# An Antibody Fv on Archaeal Dihydroneopterin Aldolase, One Mutation at a Time

The target is dihydroneopterin aldolase from Archaea, an enzyme of pterin biosynthesis; the chain shown may be one domain of it. Target sequence: MAYTIGLEGYEVHATHGWFDHELERTQPFVVDVTVVTASAGATQLDATVNYADLQGAVDAVLLESEQPYRLLEAMVDAILDRLMATPGVAKATVRIAKPEAPLPHPGGCPWVEASRATEAEP

The site discussed here combines a strand end (H13, A14), a loop with two aromatics (W18, F19), an acidic helix (D20 to E24) and a second stretch running from L62 to R70. It is rich in negative charge, with greasy patches between.

The binder is an antibody Fv with a heavy chain (HC) and a light chain (LC). Residues are counted straight along each chain, not by an antibody numbering scheme. Starting binder: VH: EVQLVESGGGLVQPKGSLKLSCAASGFDFDIYSMNWVRQAPGKGLEWVARIGEPEYGSATYYADSVKDRFTISRDDSQSMLYLQMNNLKTEDTAMYYCVRREIKRIGNGIRWYFAYWGQGTLVTVSA VL: DIQMTQSTSSLSASLGDRVTISCRASQDISNNLNWYQQKPDGTVKVLIYYASRLLSGVPSRFSGSGSGTDYSLTISNLEQEDIATYFCQQAYDDPPTFGGGTKLEIK

Structure prediction before any mutation:
Amino acid sequence: MAYTIGLEGYEVHATHGWFDHELERTQPFVVDVTVVTASAGATQLDATVNYADLQGAVDAVLLESEQPYRLLEAMVDAILDRLMATPGVAKATVRIAKPEAPLPHPGGCPWVEASRATEAEP
Amino acid sequence: EVQLVESGGGLVQPKGSLKLSCAASGFDFDIYSMNWVRQAPGKGLEWVARIGEPEYGSATYYADSVKDRFTISRDDSQSMLYLQMNNLKTEDTAMYYCVRREIKRIGNGIRWYFAYWGQGTLVTVSA
Amino acid sequence: DIQMTQSTSSLSASLGDRVTISCRASQDISNNLNWYQQKPDGTVKVLIYYASRLLSGVPSRFSGSGSGTDYSLTISNLEQEDIATYFCQQAYDDPPTFGGGTKLEIK
Repeated sequence: MAYTIGLEGYEVHATHGWFDHELERTQPFVVDVTVVTASAGATQLDATVNYADLQGAVDAVLLESEQPYRLLEAMVDAILDRLMATPGVAKATVRIAKPEAPLPHPGGCPWVEASRATEAEP
Repeated sequence: EVQLVESGGGLVQPKGSLKLSCAASGFDFDIYSMNWVRQAPGKGLEWVARIGEPEYGSATYYADSVKDRFTISRDDSQSMLYLQMNNLKTEDTAMYYCVRREIKRIGNGIRWYFAYWGQGTLVTVSA
Repeated sequence: DIQMTQSTSSLSASLGDRVTISCRASQDISNNLNWYQQKPDGTVKVLIYYASRLLSGVPSRFSGSGSGTDYSLTISNLEQEDIATYFCQQAYDDPPTFGGGTKLEIK
């Protein structure tokens, strides 16, 4: 049996962004993560992805990375890389919103979302 | 590849003026702050000035030794950095480098270093 | 301004030696200390940032250490290509400031 496990509305304050001044001050990022498990009928909870793993993947990119990310797409890809490398993950979807992003006109909340799934079994 | 190429150096009299240029290529110039660093002959390195990117109002910062005499500016449409030097002194004799920072993180702590340096342009202030 | 002092302006060593270059800040800079190498032709390269973080492509024989006000750069197994002048630079507060440099020569 495959499960969908999610982390919704995870707000992280970090120093990422397109412009140098964004790298020098924290701003909020709102992250949503959804994972579909690979294991059907699993009786081994230790082998199953848990929601702490989802938060850990986000933290590793947004809080622990030494390389700042200038593009939301790059952050999303980096989180997906970690999630897909986690045992038991069949599919992952990551969305990051940047509510304080500098836009040409006032208003709006830009976001990027991407999904990734495992290749078919060999 | 990041490239920074300085020009405009030369021989100038004390109290004279000179304008240095730096042509930048290989990166999105308008999202980075930019710096000038100088080195007097046989001496150490001295940071001279920084200019922020246009989105942040192109804020300028100067070393005390050059404040009110030097003006840093940028033309982001042409990816050019400038240093206008007025009221030059013999102490201003140096190789002038165009420099871009690289910014890293440890937690939310900002860590940076001068990552990319041009070849330099020599300014000689001599009577 | 934060003054950076490299008390040794010139240092001679033999190939294969371990060399340590010292740098002192006039106040605590909380490991915001970078090391640069300037080759005789004038080209400048960053070796280490944040006191001990080695840049990609820099040989592992280079290492940085220290905290507070006292920092050092160590070169183990000195090689001919290490002939250069080494500068420390604090990135803690504006203006960024450099040490006076230590010129390394092979005897």

Every structure and every verdict on binding below is computed; nothing has been measured. Each round mutates the incumbent, the best design so far, and a variant replaces it only if it is predicted to bind better.

Round 1. Sorry for my English, but I want to ask: after the HC R to T at position 105 mutation, in CDR-H3, is the binding to the target going down?
Prediction: Yes, it goes down, and the incumbent stays. Neither version has a modelled pose clear enough to read contacts from, so the structure does not explain the result. What is certain is the chemistry of the swap: a long, positive side chain becomes a short, neutral one.

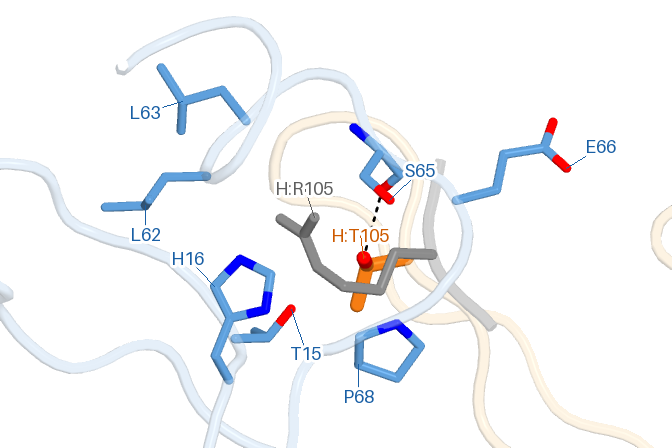
HC R105T in close-up, old side chain gray, new one orange, with target residues T15, H16, L62, L63, S65, E66 and P68 in blue. The close-ups each come from a single predicted structure, whose polar contacts are dashed; the text goes by what most predictions agree on, which may be fewer bonds.

Round 2. Say whether HC N to D at position 108, also in CDR-H3, hurts or helps the binder's binding to the target.
Prediction: Hurts; the incumbent stays. Again there are no dependable contacts on either side of the change. The mutation trades a neutral amide for a negative charge, and one possible inference is that added negative charge is unwelcome near so acidic a site.

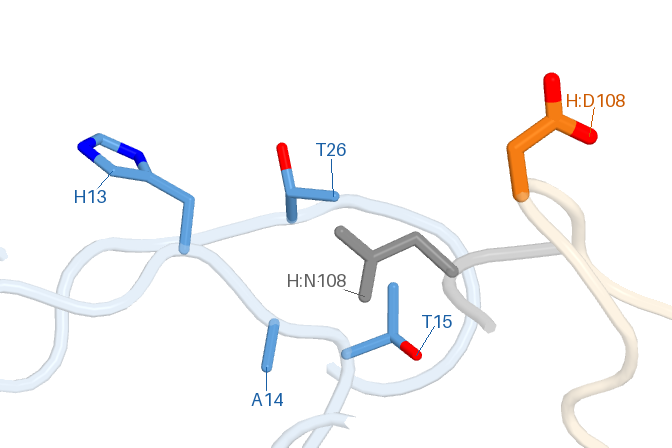
HC N108D in close-up with target residues H13, A14, T15 and T26.

Round 3. Would HC Y to W at position 32 (CDR-H1) together with HC R to L at position 101 (CDR-H3) tighten or loosen the grip on the target?
Prediction: Loosen it, so the incumbent stays. No trustworthy pose shows why, and the two mutations cannot be separated. The first keeps an aromatic ring but makes it bulkier; the second removes a positive charge, which may matter against an acidic target surface.

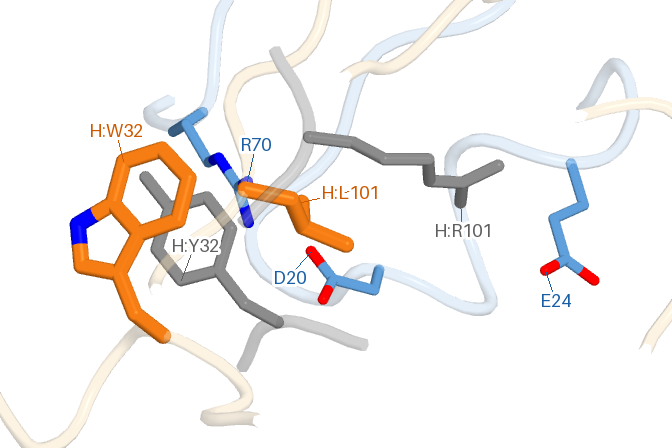
HC Y32W and R101L in close-up with target residues D20, E24 and R70.

Round 4. We would like to know, if possible, whether the variant with HC Y to H at position 32 and HC S to I at position 33, neighbours in CDR-H1, should be considered a downgrade from the running best.
Prediction: No, an upgrade, and it becomes the incumbent. Contacts can now be read. H32 hydrogen-bonds to target D20 and rests against it. I33 hydrogen-bonds to D20 through its backbone, while its side chain lies against D20 and H21. Histidine's polar ring plausibly suits an acidic partner, but the gain belongs to the pair.

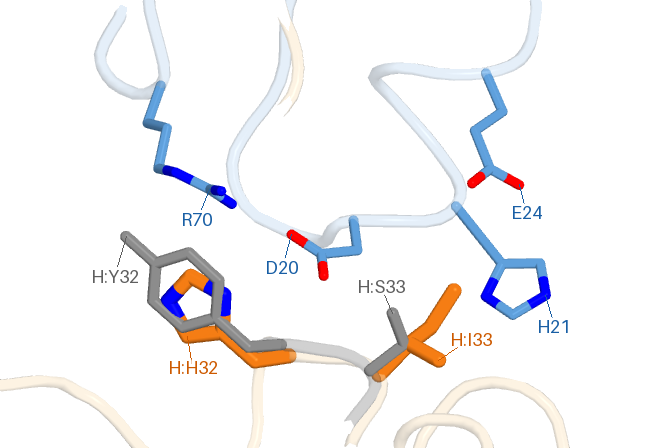
HC Y32H and S33I in close-up with target residues D20, H21, E24 and R70.

Round 5. Sorry for my English, but I want to ask: after the HC D to W at position 28 (CDR-H1) and R to F at position 101 (CDR-H3) mutations, is the binding to the target going down?
Prediction: Yes, it goes down, and by a large margin; the incumbent stays. In the incumbent, D28 touches target W18 and R101 forms a salt bridge with E24. The variant has no reliable pose. Phenylalanine cannot form that salt bridge, a likely part of the loss, though D28W may share the blame.

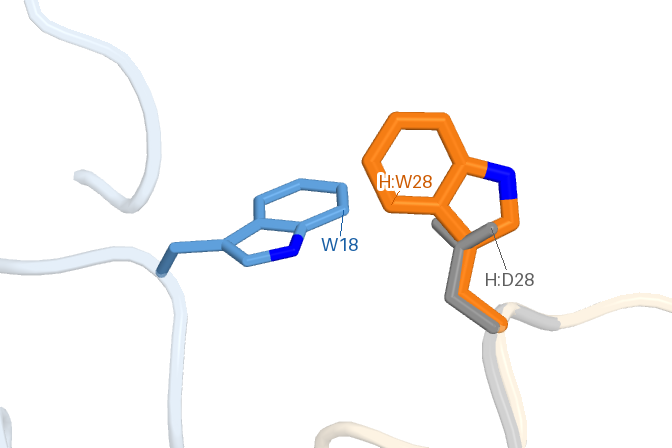
HC D28W in close-up, laid onto the earlier design's pose, with target residue W18.

Round 6. Say whether HC I to L at position 33 (CDR-H1) with HC I to Y at position 103 (CDR-H3) hurts or helps the binder's binding to the target.
Prediction: Helps, and the variant becomes the incumbent. L33 keeps the backbone hydrogen bond to D20 but no longer reaches H21. I103 touched only L23; Y103 covers D20, L23 and E24 and hydrogen-bonds to E24. Nearby, R105 gains a hydrogen bond to S65 and contact with Q67, and N108 moves from T26 to A14. Tyrosine offers both a ring and a polar hydroxyl, which probably fits this mixed patch, though the two mutations were not tested apart.

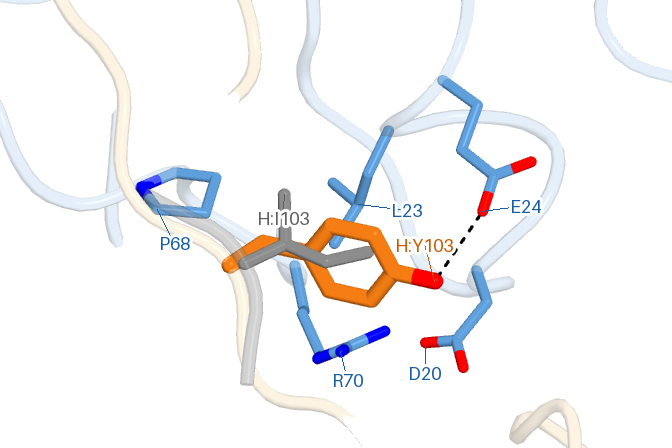
HC I103Y in close-up with target residues D20, L23, E24, P68 and R70.

Round 7. Would HC R to N at position 105, in CDR-H3, tighten or loosen the grip on the target?
Prediction: Loosen it; the incumbent stays. R105 hydrogen-bonds to the side chains of T15 and S65 and to the backbone of T15, L62 and S65, and it lies against H16, E66, Q67 and P68. N105 keeps only the backbone-to-backbone hydrogen bond with E66 and contact with that residue. K104 also leaves Q67, and N108 leaves A14. The likely reason is reach: asparagine is much shorter than arginine.

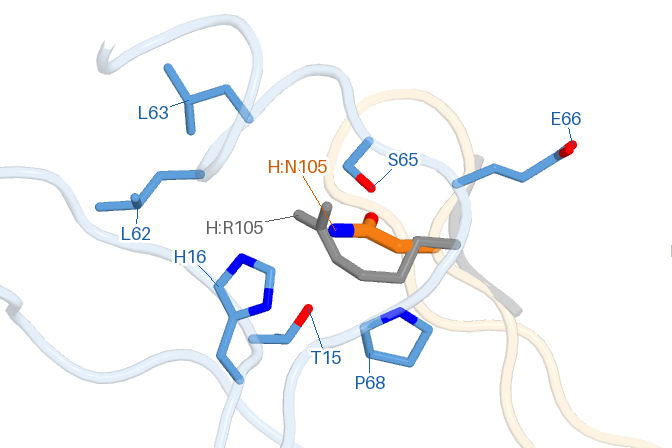
HC R105N in close-up with target residues T15, H16, L62, L63, S65, E66 and P68.

Round 8. We would like to know, if possible, whether the HC Y to N at position 103 variant, in CDR-H3, should be considered a downgrade from the running best.
Prediction: Yes, a downgrade, and the incumbent stays. Y103 spans D20, L23 and E24 and hydrogen-bonds to E24; N103 reaches only L23. The R101 salt bridge with E24 disappears too, as does I110's contact there. New contacts from E53 to D20 and new hydrogen bonds from N108 to T15 do not make up for it. Asparagine is small and has no ring, so it presumably covers too little of the patch.

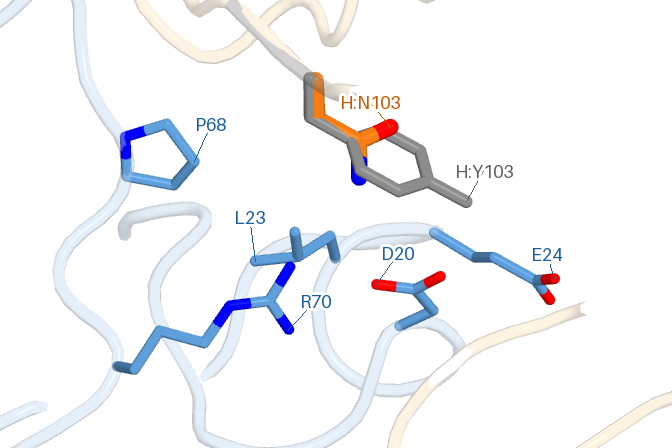
HC Y103N in close-up with target residues D20, L23, E24, P68 and R70.

Round 9. Sorry for my English, but I want to ask: after the HC G to H at position 107 mutation, in CDR-H3, is the binding to the target going down?
Prediction: No, it stays level, so the incumbent is kept. G107 has only marginal contact with L63 and S65, and H107 has only marginal contact with L63. N108 picks up a contact with L63. The larger side chain finds little to hold, which fits the flat result.

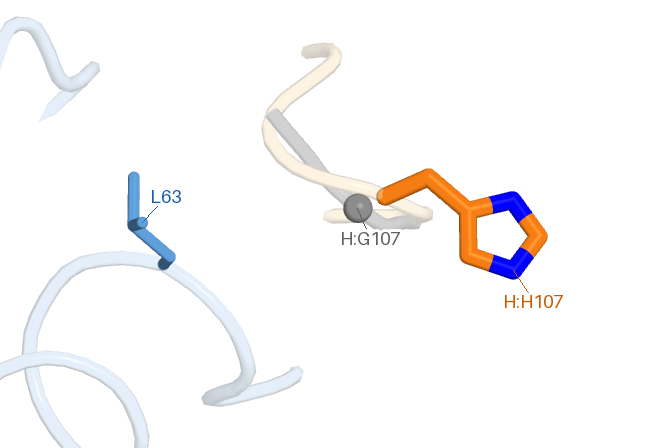
HC G107H in close-up with target residue L63.

Round 10. Say whether HC H to T at position 32 (CDR-H1) with HC E to S at position 55 (CDR-H2) hurts or helps the binder's binding to the target.
Prediction: Hurts, badly; the incumbent stays. H32 loses its hydrogen bond to D20, and T32 scarcely meets that residue. S55 still touches F19, as E55 did. Elsewhere, E53 drops its hydrogen bond to the backbone of D20, Y56 leaves F19, and R100 ends up near R70, a like charge. The weaker hold on D20 is a reasonable suspect, but the pair was tested only together.

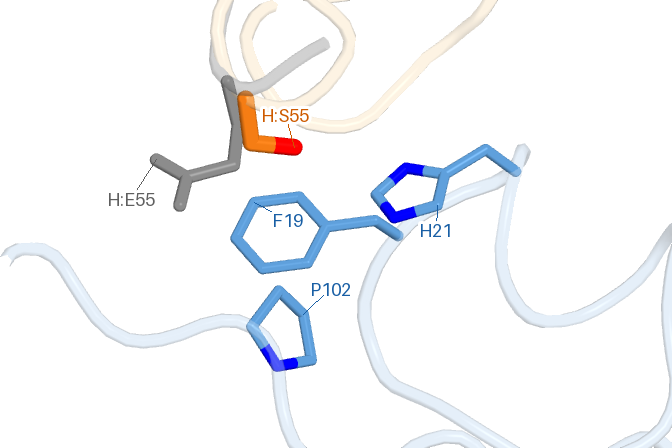
HC E55S in close-up with target residues F19, H21 and P102.

Round 11. Would HC G to L at position 107 with HC N to I at position 108, both in CDR-H3, tighten or loosen the grip on the target?
Prediction: Loosen it, by a large margin; the incumbent stays. N108's side chain hydrogen-bonds to the backbone of H13 and touches A14, while G107 contributes little. The variant has no dependable pose. Isoleucine's side chain cannot hydrogen-bond, which may explain part of the loss, but L107 could contribute as well.

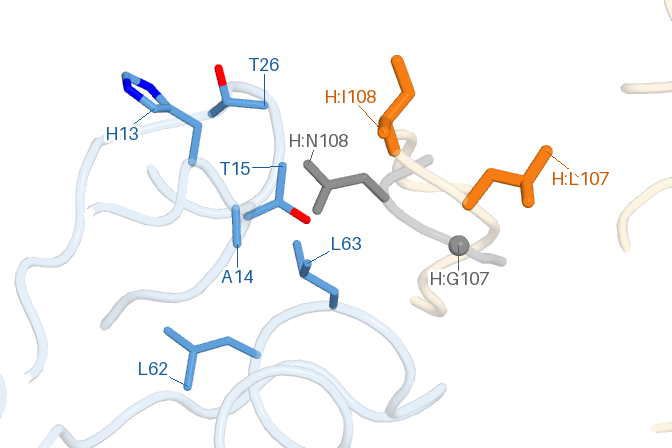
HC G107L and N108I in close-up with target residues H13, A14, T15, T26, L62 and L63.

Round 12. We would like to know, if possible, whether the variant with HC D to G at position 28 and HC L to I at position 33, both in CDR-H1, should be considered a downgrade from the running best.
Prediction: No, essentially a lateral move, and the incumbent is kept. D28's contact with W18 goes, with nothing lasting in its place. I33 retains the backbone hydrogen bond to D20 and adds contact with H21, while I110 leaves E24. Leucine and isoleucine are similar in size and greasiness, so little change at 33 is plausible, though two small effects could also be cancelling.

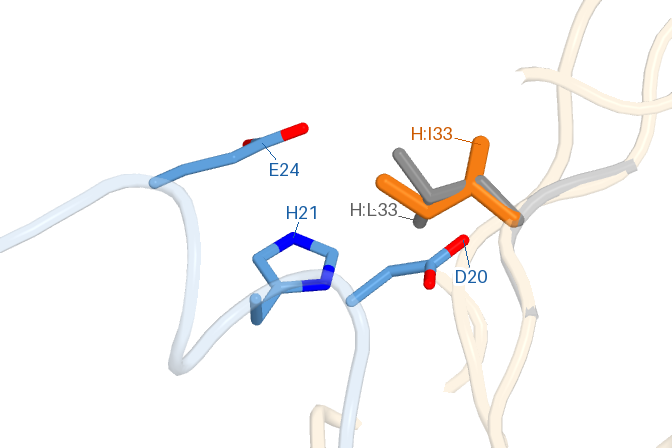
HC L33I in close-up with target residues D20, H21 and E24.

Round 13. Sorry for my English, but I want to ask: after the HC R to H at position 105 and N to T at position 108 mutations, both in CDR-H3, is the binding to the target going down?
Prediction: Yes, it goes down, and the incumbent stays. H105 keeps several hydrogen bonds, to T15, to the backbone of S65 and with the backbone of E66, but loses those to the backbone of L62 and the side chain of S65, along with contact with H16 and Q67. T108 gives up the H13 hydrogen bond and A14 for a slight touch on T15. Both new side chains are shorter, a likely shared cause.

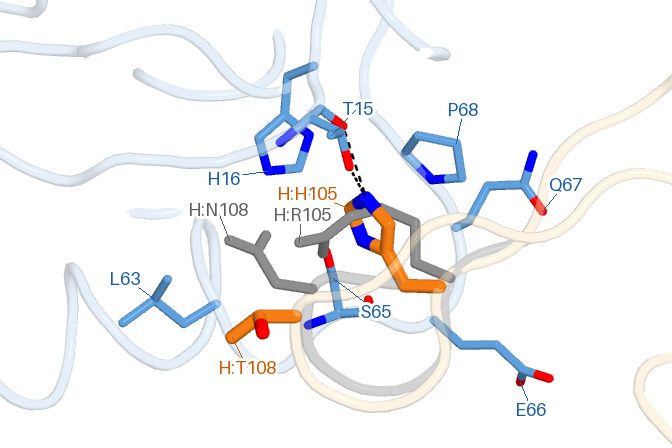
HC R105H and N108T in close-up with target residues T15, H16, L63, S65, E66, Q67 and P68.

Round 14. Say whether HC I to P at position 110, in CDR-H3, hurts or helps the binder's binding to the target.
Prediction: Helps, and the variant becomes the incumbent. I110 sits against L23 and E24; P110 sits against T15 and E24. N108 gains a backbone-to-backbone hydrogen bond with L63 and contact with it, while R105 loses Q67. Proline is rigid, so it may hold the loop in a favourable shape; the direct contacts alone hardly account for the gain.

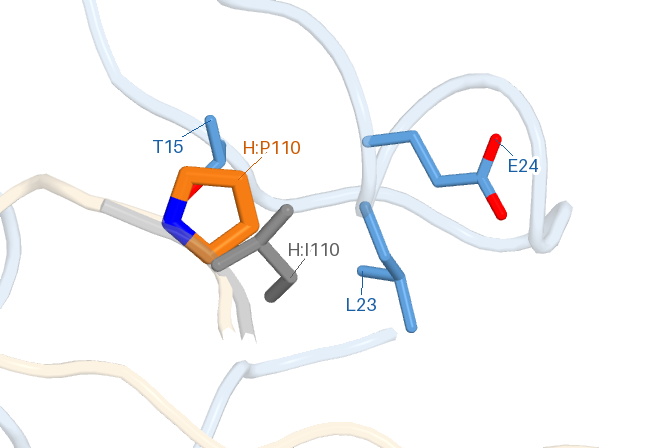
HC I110P in close-up with target residues T15, L23 and E24.

Round 15. Would HC D to G at position 30 (CDR-H1) with HC R to N at position 105 (CDR-H3) tighten or loosen the grip on the target?
Prediction: Loosen it; the incumbent stays. Position 30 only grazes F19 before and after. N105 keeps hydrogen bonds to the backbone of T15 and with the backbone of E66, but loses those to the T15 side chain and the backbone of L62 and S65, plus contact with H16 and P68. D28 leaves W18, and N108 leaves H13 and A14. Arginine's lost reach is again the likelier cause, since R105N alone also loosened the predicted grip in Round 7.

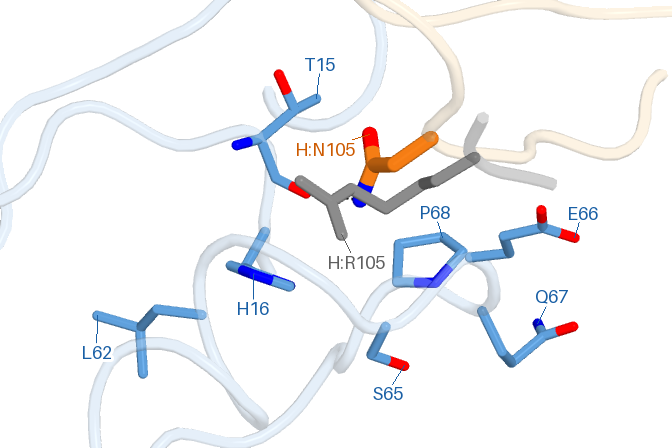
HC R105N in close-up with target residues T15, H16, L62, S65, E66, Q67 and P68.

The overall best is the Round 14 design, predicted to bind far better than the start, with a modelled interface of moderate confidence. It carries H32, L33, Y103 and P110 in HC. Final binder: VH: EVQLVESGGGLVQPKGSLKLSCAASGFDFDIHLMNWVRQAPGKGLEWVARIGEPEYGSATYYADSVKDRFTISRDDSQSMLYLQMNNLKTEDTAMYYCVRREYKRIGNGPRWYFAYWGQGTLVTVSA VL: DIQMTQSTSSLSASLGDRVTISCRASQDISNNLNWYQQKPDGTVKVLIYYASRLLSGVPSRFSGSGSGTDYSLTISNLEQEDIATYFCQQAYDDPPTFGGGTKLEIK

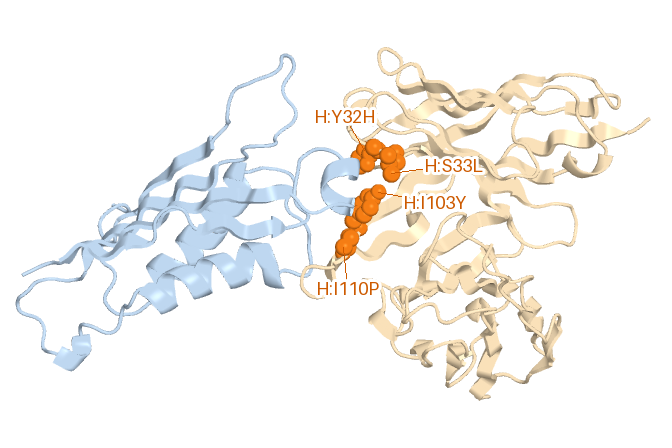
The whole final complex, target pale blue and binder pale orange, with the side chains that differ from the start as orange spheres.

What does this target want from a binder? The predictions favor a heavy chain that does most of the work, with LC R53 adding a salt bridge to E66.

In CDR-H3, position 105 wants arginine: threonine and asparagine each did worse alone, and histidine did worse alongside N108T. Position 103 favors tyrosine, which meets the acidic helix with both ring and hydroxyl; asparagine there is a step back. Position 101 seems to want a positive charge facing E24, though its greasy replacements were only tried in pairs. Asparagine suits 108: aspartate alone did worse, and isoleucine and threonine did worse in company. Proline helps at 110, and 107 tolerates histidine without benefit.

In CDR-H1, histidine at 32 appears to suit D20, and either leucine or isoleucine seems to serve at 33, where the backbone makes the hydrogen bond. These readings rest on paired mutations and deserve more doubt.

What to avoid, on these predictions, is shortening the arginine at 105, stripping positive charge that faces the acidic helix, or replacing the polar side chain at 108 with a greasy or negative one.